# Reading a minibinder interface on NlpE, swap by swap

The surface our binder covers on copper resistance protein NlpE, from Sphingomonas, is a patchwork of strands, loops and a helical stretch, with greasy side chains interspersed among charged ones. The binder, a 91-residue miniprotein, lays its first and fourth helices across it.

Target sequence: MIRPGLMLAALLMAPAPAMAEPQGLPGHYYLSGMTEVGSELLLRGDGRYRWMLAYGALDLAVEGSWTRSGDMLTLVADPGTLAEDGMESIFARMVLRIEHDGALVPTENLRGAYRKAP

Starting binder: MSRDIIAQFIQIGINLVERILKKAKENGGKLSPEEIKKAEEIKKLLTEAHDKVENNGDKKEIIELLEKGKKLADPKYDKYFNALIQMVKDA

The two are predicted to dock like this:
Amino acid sequence: MIRPGLMLAALLMAPAPAMAEPQGLPGHYYLSGMTEVGSELLLRGDGRYRWMLAYGALDLAVEGSWTRSGDMLTLVADPGTLAEDGMESIFARMVLRIEHDGALVPTENLRGAYRKAP
Amino acid sequence: MSRDIIAQFIQIGINLVERILKKAKENGGKLSPEEIKKAEEIKKLLTEAHDKVENNGDKKEIIELLEKGKKLADPKYDKYFNALIQMVKDA
């Protein structure tokens, strides 16, 4: 339950600090370690993300908001934007482990690691 | 590592079918009995394909299971099945 007035404003602005961490996480990442599967993850400094996955004629795309807690990155699709019976719905919430070298490793559904372009 | 990637893509399909079936039962049966039966058969075929992939099964048999699943599924899933079948062929 959202508390009146002040907490609603705080909820809209927090957790903005993690979303406004431009030197660490924000960037354009490419999936490596899944041969013939192309996937890209764009993390924006404003806390928005875009994600896509391509293999042959299969193309999936999800966008939403990201947050960080410790070494875990969480991506959540914008509410109501994905059909529940669509393949994209499996990726409506993604959790990735942030490695020391900056790689983002999916905790489920995908193998490999997302790495920033050179 | 191709078989590990194929197994993960099959598991994605299994997870989707399980979500569809679970929601159909929770929401008062939005799927007809016939649609539920098809979904259960698709899950069975994907599970068999997954098991064969994990146990180094024959590529031709895996492709046959996936082709059967594709025929039963709504055409909107054709791209998923085609991608998966191609992964198996390329493995």
């Amino acid at each position: 339950m959202i508390r009146p007035g002040l907490m609603l404003a705080a909820l809209l602005m927090a957790p903005a600090p993690a979303m406004a961490e431009p030197q660490g996480l924000p960037g354009h990442y490419y999936l490596s370690g899944m041969t013939e599967v192309g996937s890209e993850l764009l993390l924006r400094g404003d806390g928005r993300y875009r994600w896509m996955l391509a293999y042959g004629a299969l193309d999936l795309a999800v966008e939403g908001s990201w947050t960080r807690s410790g070494d875990m990155l969480t991506l959540v699709a914008d509410p109501g934007t994905l059909a529940e019976d669509g393949m994209e719905s499996i990726f409506a919430r993604m959790v990735l482990r942030i490695e020391h070298d900056g790689a983002l490793v999916p905790t489920e559904n995908l193998r490999g690691a997302y790495r920033k372009a050179p | 590592m191709s078989r590990d990637i194929i197994a993960q893509f099959i598991q994605i399909g299994i997870n989707l079918v399980e979500r569809i079936l679970k929601k159909a039962k929770e929401n008062g049966g939005k799927l007809s009995p016939e649609e539920i039966k098809k979904a259960e058969e698709i899950k069975k075929l994907l599970t068999e394909a997954h098991d064969k992939v994990e146990n180094n099964g024959d590529k031709k048999e895996i492709i046959e299971l996936l082709e059967k699943g594709k025929k039963l599924a709504d055409p909107k899933y054709d791209k998923y099945f085609n991608a998966l079948i191609q992964m198996v062929k390329d493995a």

All structures and binding effects here are model predictions, not experimental findings. Each variant makes a swap in the parent sequence, meaning the best design so far, and is compared with it.

## 1. R19E

Consider R19E, which is predicted to worsen binding. In the parent sequence, R19 on helix 1 hydrogen-bonds to the target's S89, including its backbone. The model cannot place the glutamate with confidence, so any explanation is tentative, but a negative charge may be unwelcome near the target's E84 and D85.

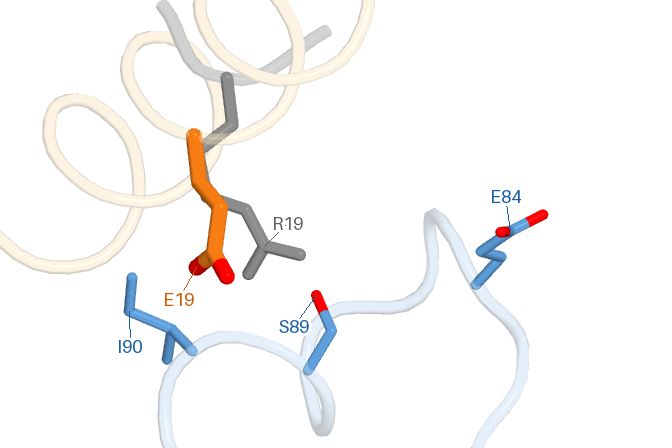
R19E near target E84, S89 and I90, with the old side chain gray, the new one orange and target residues blue. The close-ups each come from a single predicted structure, whose polar contacts are dashed; a bond that most other predictions lack is treated as absent in the text.

## 2. N15Y

With N15Y, predicted binding holds steady. Asparagine at this helix 1 position only grazes the target's I90 and N109, and tyrosine does the same. Binder F9 picks up target L58, but the new ring itself seems to find nothing to settle against.

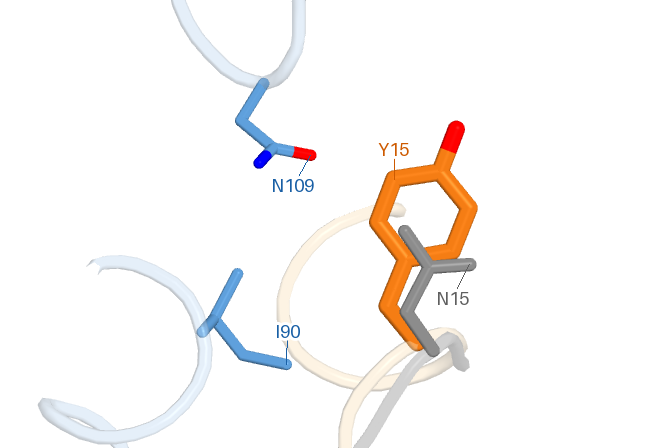
N15Y beside target I90 and N109.

## 3. Y77M

No effect on affinity is expected from Y77M. On helix 4, Y77 hydrogen-bonds to the backbone of target D85 and rests against target M87. Methionine gives up the bond and keeps the packing, which suggests that the bond is dispensable.

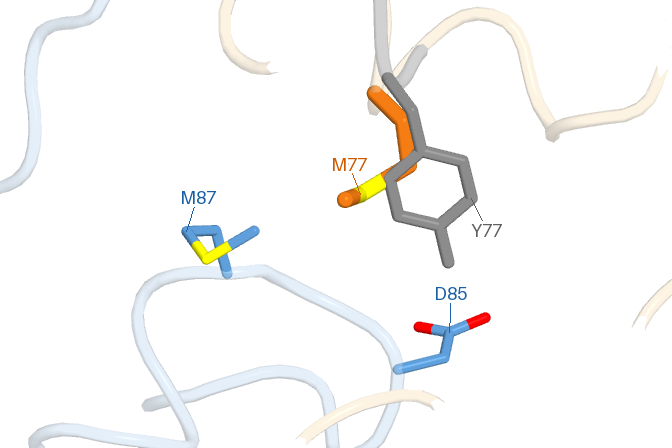
Y77M with target D85 and M87.

## 4. A83V

Next is A83V, with no predicted change from the parent sequence. Valine turns this helix 4 position's faint contact with target Y55 and L58 into proper packing, and binder M1 also reaches Y55. The added contact brings no evident benefit.

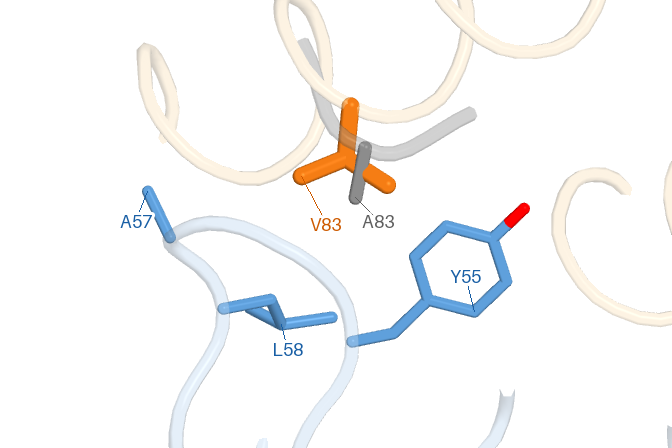
A83V next to target Y55, A57 and L58.

## 5. E64A

Against the parent sequence, E64A is computed to be about equivalent. Position 64 lies on helix 3, where neither glutamate nor alanine makes lasting contact with the target. The starting design remains the parent sequence.

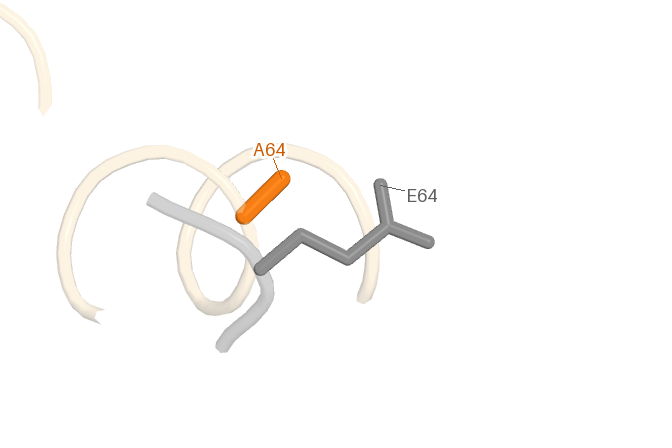
E64A, with no target residue near enough to draw.

## 6. Q8M

The Q8M variant is predicted to bind far more tightly than the parent sequence. Glutamine on helix 1 leans only on target R111, whereas methionine reaches M34, N109, L110 and R111. A flexible, nonpolar chain probably fits between these loop residues without the cost of burying a polar amide. Q8M is carried forward.

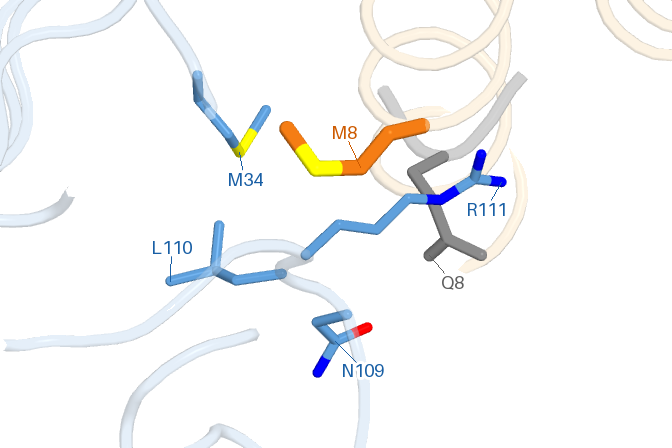
Q8M among target M34, N109, L110 and R111.

## 7. F9L

Consider F9L, which is expected to weaken binding. The helix 1 phenylalanine nestles against target V37, L53 and Y55, while leucine merely brushes L58. Binder I5 and I12 gain contacts, but M8 loses target N109 and A83 loses Y55. Leucine is apparently too small to fill the ring's place.

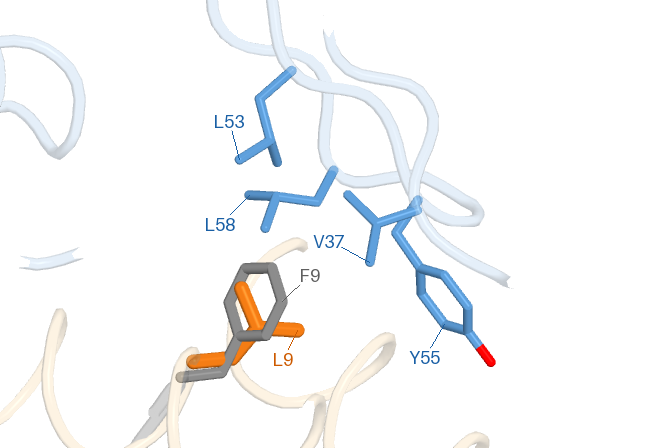
F9L with target V37, L53, Y55 and L58.

## 8. M1P

With M1P, modelled binding improves. The methionine at the binder's N-terminus has no stable hold on the target, while proline sits against target E36 and Y55. Elsewhere, binder Y77 gains packing with D85 and A83 loses it with Y55. Proline's rigid ring may help settle this end of the chain, and it joins Q8M in the parent sequence.

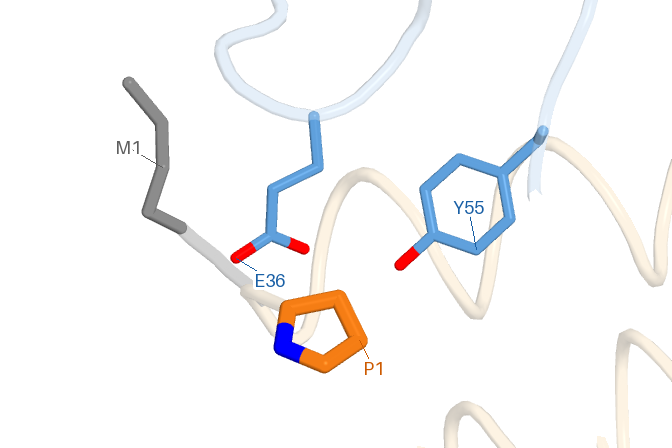
M1P near target E36 and Y55, with the old binder overlaid on the new pose.

## 9. L16I

The predicted effect of L16I on affinity is strongly detrimental. From helix 1, leucine covers target D85, G86, M87 and I90. Isoleucine keeps only M87 and I90, and binder I12 slips off I90. These side chains are isomers, so shape is the likely issue: isoleucine branches closer to the backbone.

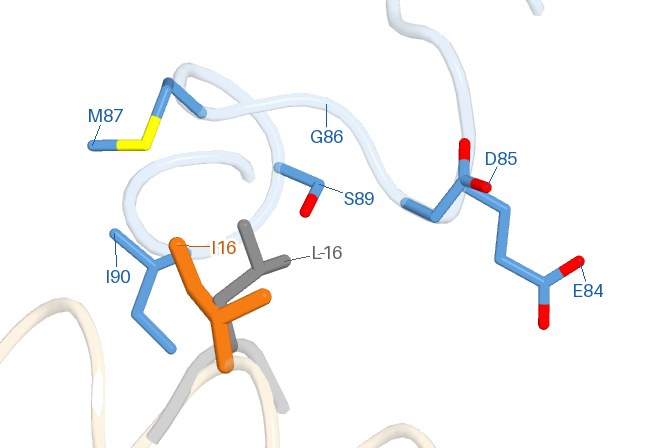
L16I facing target D85, G86, M87 and I90.

## 10. L16M

Next is L16M, a predicted step back from the parent sequence. Methionine retains target D85, G86 and M87 but misses I90. Binder K76 gains packing with D85, while I12 loses I90, I20 loses D85 and R19 loses its bond to the S89 backbone. Leucine's forked tip seems to span this site better than either substitute.

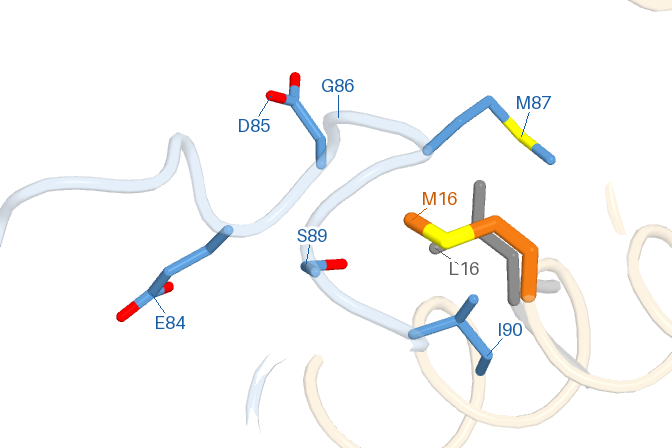
L16M facing target D85, G86, M87 and I90.

## 11. M8Y

Against the parent sequence, M8Y is computed to be much weaker. Tyrosine keeps methionine's contacts with target M34 and L110, and both touches N109 and hydrogen-bonds to its backbone, but lets go of R111. The contacts alone hardly explain so large a drop; perhaps a rigid ring fits poorly where methionine can bend.

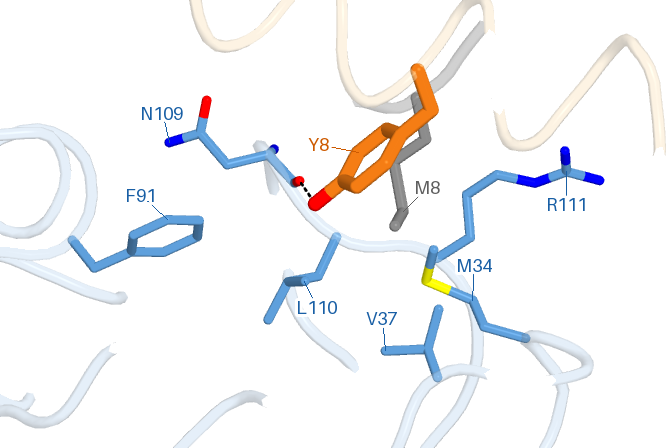
M8Y among target M34, N109, L110 and R111.

## 12. A83D

The A83D variant is predicted to bind far less tightly than the parent sequence. Alanine skims target Y55 and L58, while aspartate presses on A57 and hydrogen-bonds to its backbone. Helix 1 gains some contacts, but binder F9 loses V37 and L53, and M8 loses R111. Since valine was tolerated, the likely problem is a charge beside a greasy patch.

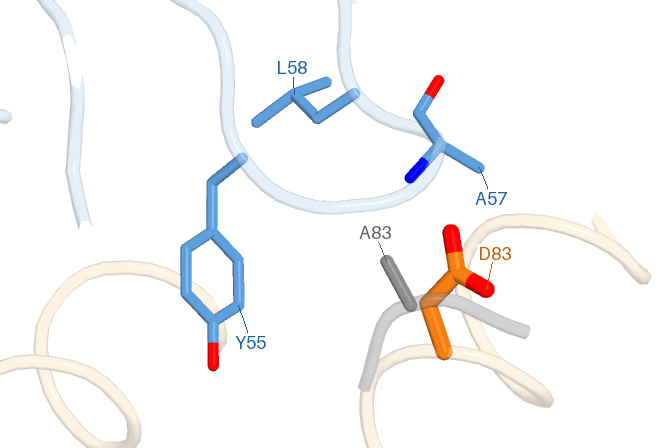
A83D next to target Y55, A57 and L58.

## 13. R19H

Consider R19H, which is expected to worsen binding. Arginine hydrogen-bonds to target S89 and lies along S89 and I90, both of which histidine scarcely reaches. Binder I12 also loses I90, and Y77 its packing on D85. The short ring may sit awkwardly here and disturb its neighbors.

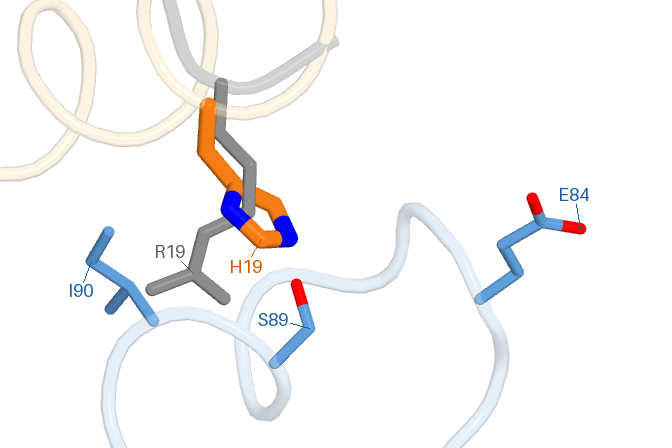
R19H near target E84, S89 and I90.

## 14. Y80I

With Y80I, predicted binding weakens. Both side chains meet target M87 from helix 4, so the contact changes lie elsewhere. Binder I5 gains V37 and I12 trades I90 for M87, while L16 loses M87 and R19 loses its bond to the S89 backbone. The broad tyrosine ring may help keep helix 1 in position.

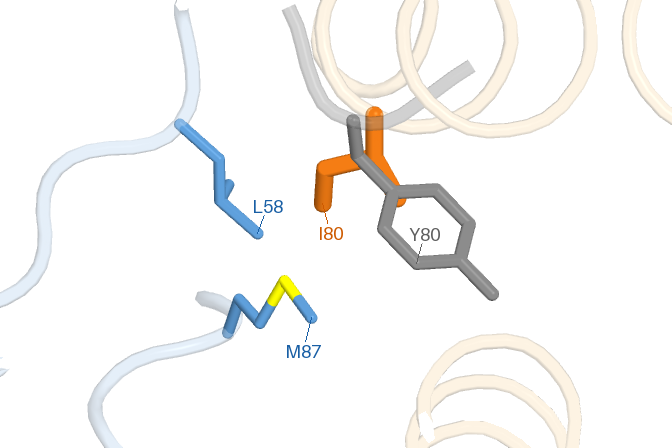
Y80I with target L58 and M87.

## 15. D4E

No effect on affinity is expected from D4E. Aspartate on helix 1 already forms a salt bridge with target R111. The longer glutamate keeps it and adds some packing against the arginine, so either acid appears to serve.

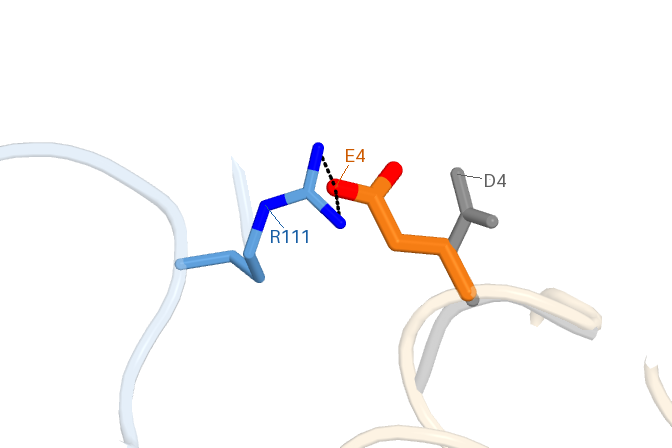
D4E beside target R111.

## 16. R19A

Next is R19A, predicted to be on a par with the parent sequence. Alanine gives up arginine's contacts with target S89 and I90. Binder N15 takes up I90 as I12 and L16 leave it, and K23 replaces K76 in a salt bridge to D85. Arginine's hydrogen bonds thus look optional, and glutamate and histidine probably suffered from what they introduced.

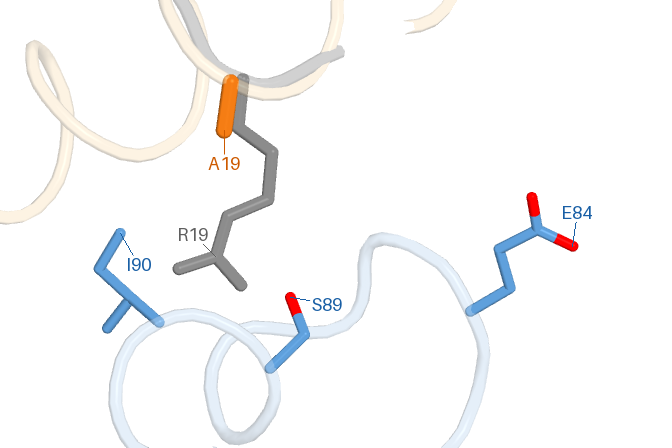
R19A near target E84, S89 and I90.

## 17. F9E

Against the parent sequence, F9E is computed to be much weaker. Of the ring's target partners, V37, L53, Y55 and L58, glutamate keeps only Y55. New contacts appear, including a salt bridge from binder E54 to target R111, but I12 and L16 lose I90 and I20 loses D85. Like leucine, glutamate likely underfills this hydrophobic site, and it brings a charge too.

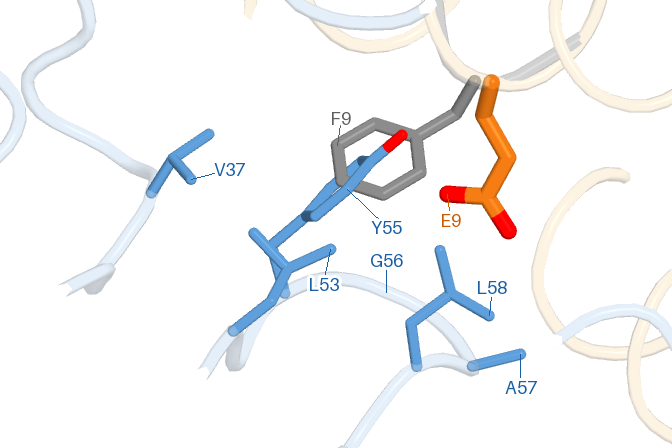
F9E with target V37, L53, Y55 and L58.

## 18. M87K

The M87K variant is predicted to bind more tightly than the parent sequence. The binder's own M87, on helix 4, rests on target Y55. Lysine preserves that contact and adds a salt bridge to target E36, while binder K79, Y80 and A83 gain packing with A57, L58 and Y55, respectively. Its hydrocarbon stem plausibly stands in for methionine while its tip finds an opposite charge. The swap is kept.

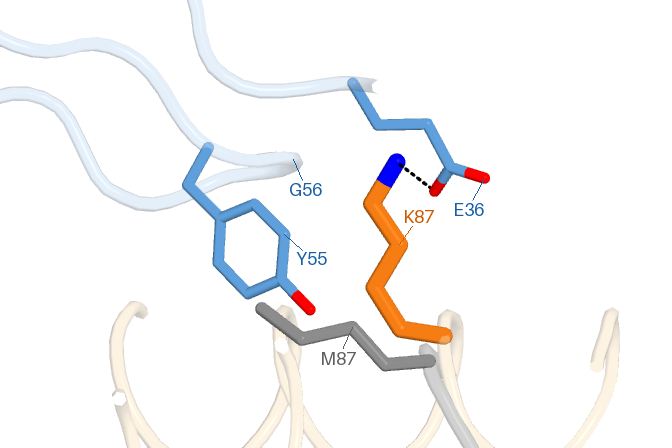
M87K with target E36, Y55 and G56.

## What this target wants

The best design carries M1P/Q8M/M87K. It is predicted to bind far better than the start, with a confidently modelled interface.

Final binder: PSRDIIAMFIQIGINLVERILKKAKENGGKLSPEEIKKAEEIKKLLTEAHDKVENNGDKKEIIELLEKGKKLADPKYDKYFNALIQKVKDA

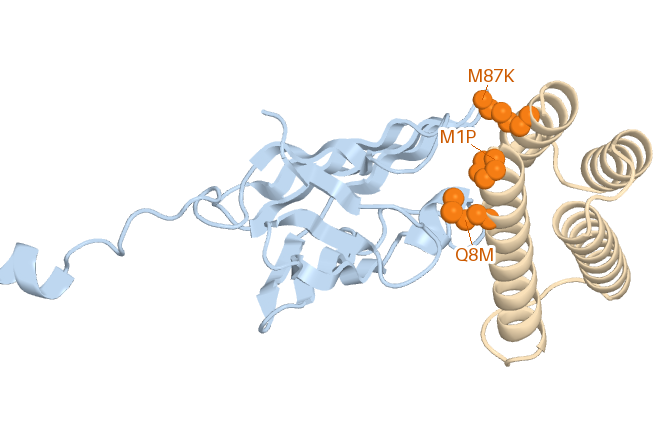
The final complex, target pale blue and binder pale orange, with the side chains changed by M1P/Q8M/M87K as orange spheres.

The predictions favor well-fitted hydrophobic side chains on binder helix 1: flexible methionine at 8 for the target's M34 and N109 to R111, phenylalanine at 9 for V37, L53, Y55 and L58, and leucine at 16 for D85, M87 and I90. Binder I5 and I12 add packing around them.

On helix 4, the models prefer tyrosine at 80 against target L58 and M87, a small nonpolar residue at 83, and lysine at 87 to pair with target E36. Binder K23 and K76 supply further salt bridges, to target E84 and D85, though neither is swapped here. Proline is favored at position 1, although its contacts are not evident in the final model. Positions 4, 15, 64 and 77 tolerate the swaps tried, and 19 accepts arginine or alanine.

The predictions argue most strongly against an acid at 9 or 83, tyrosine at 8 and isoleucine at 16. They also disfavor leucine at 9, methionine at 16, isoleucine at 80, and histidine or glutamate at 19, the last from an uncertain pose. On this surface, a new hydrogen bond does not appear to make up for disturbed hydrophobic packing.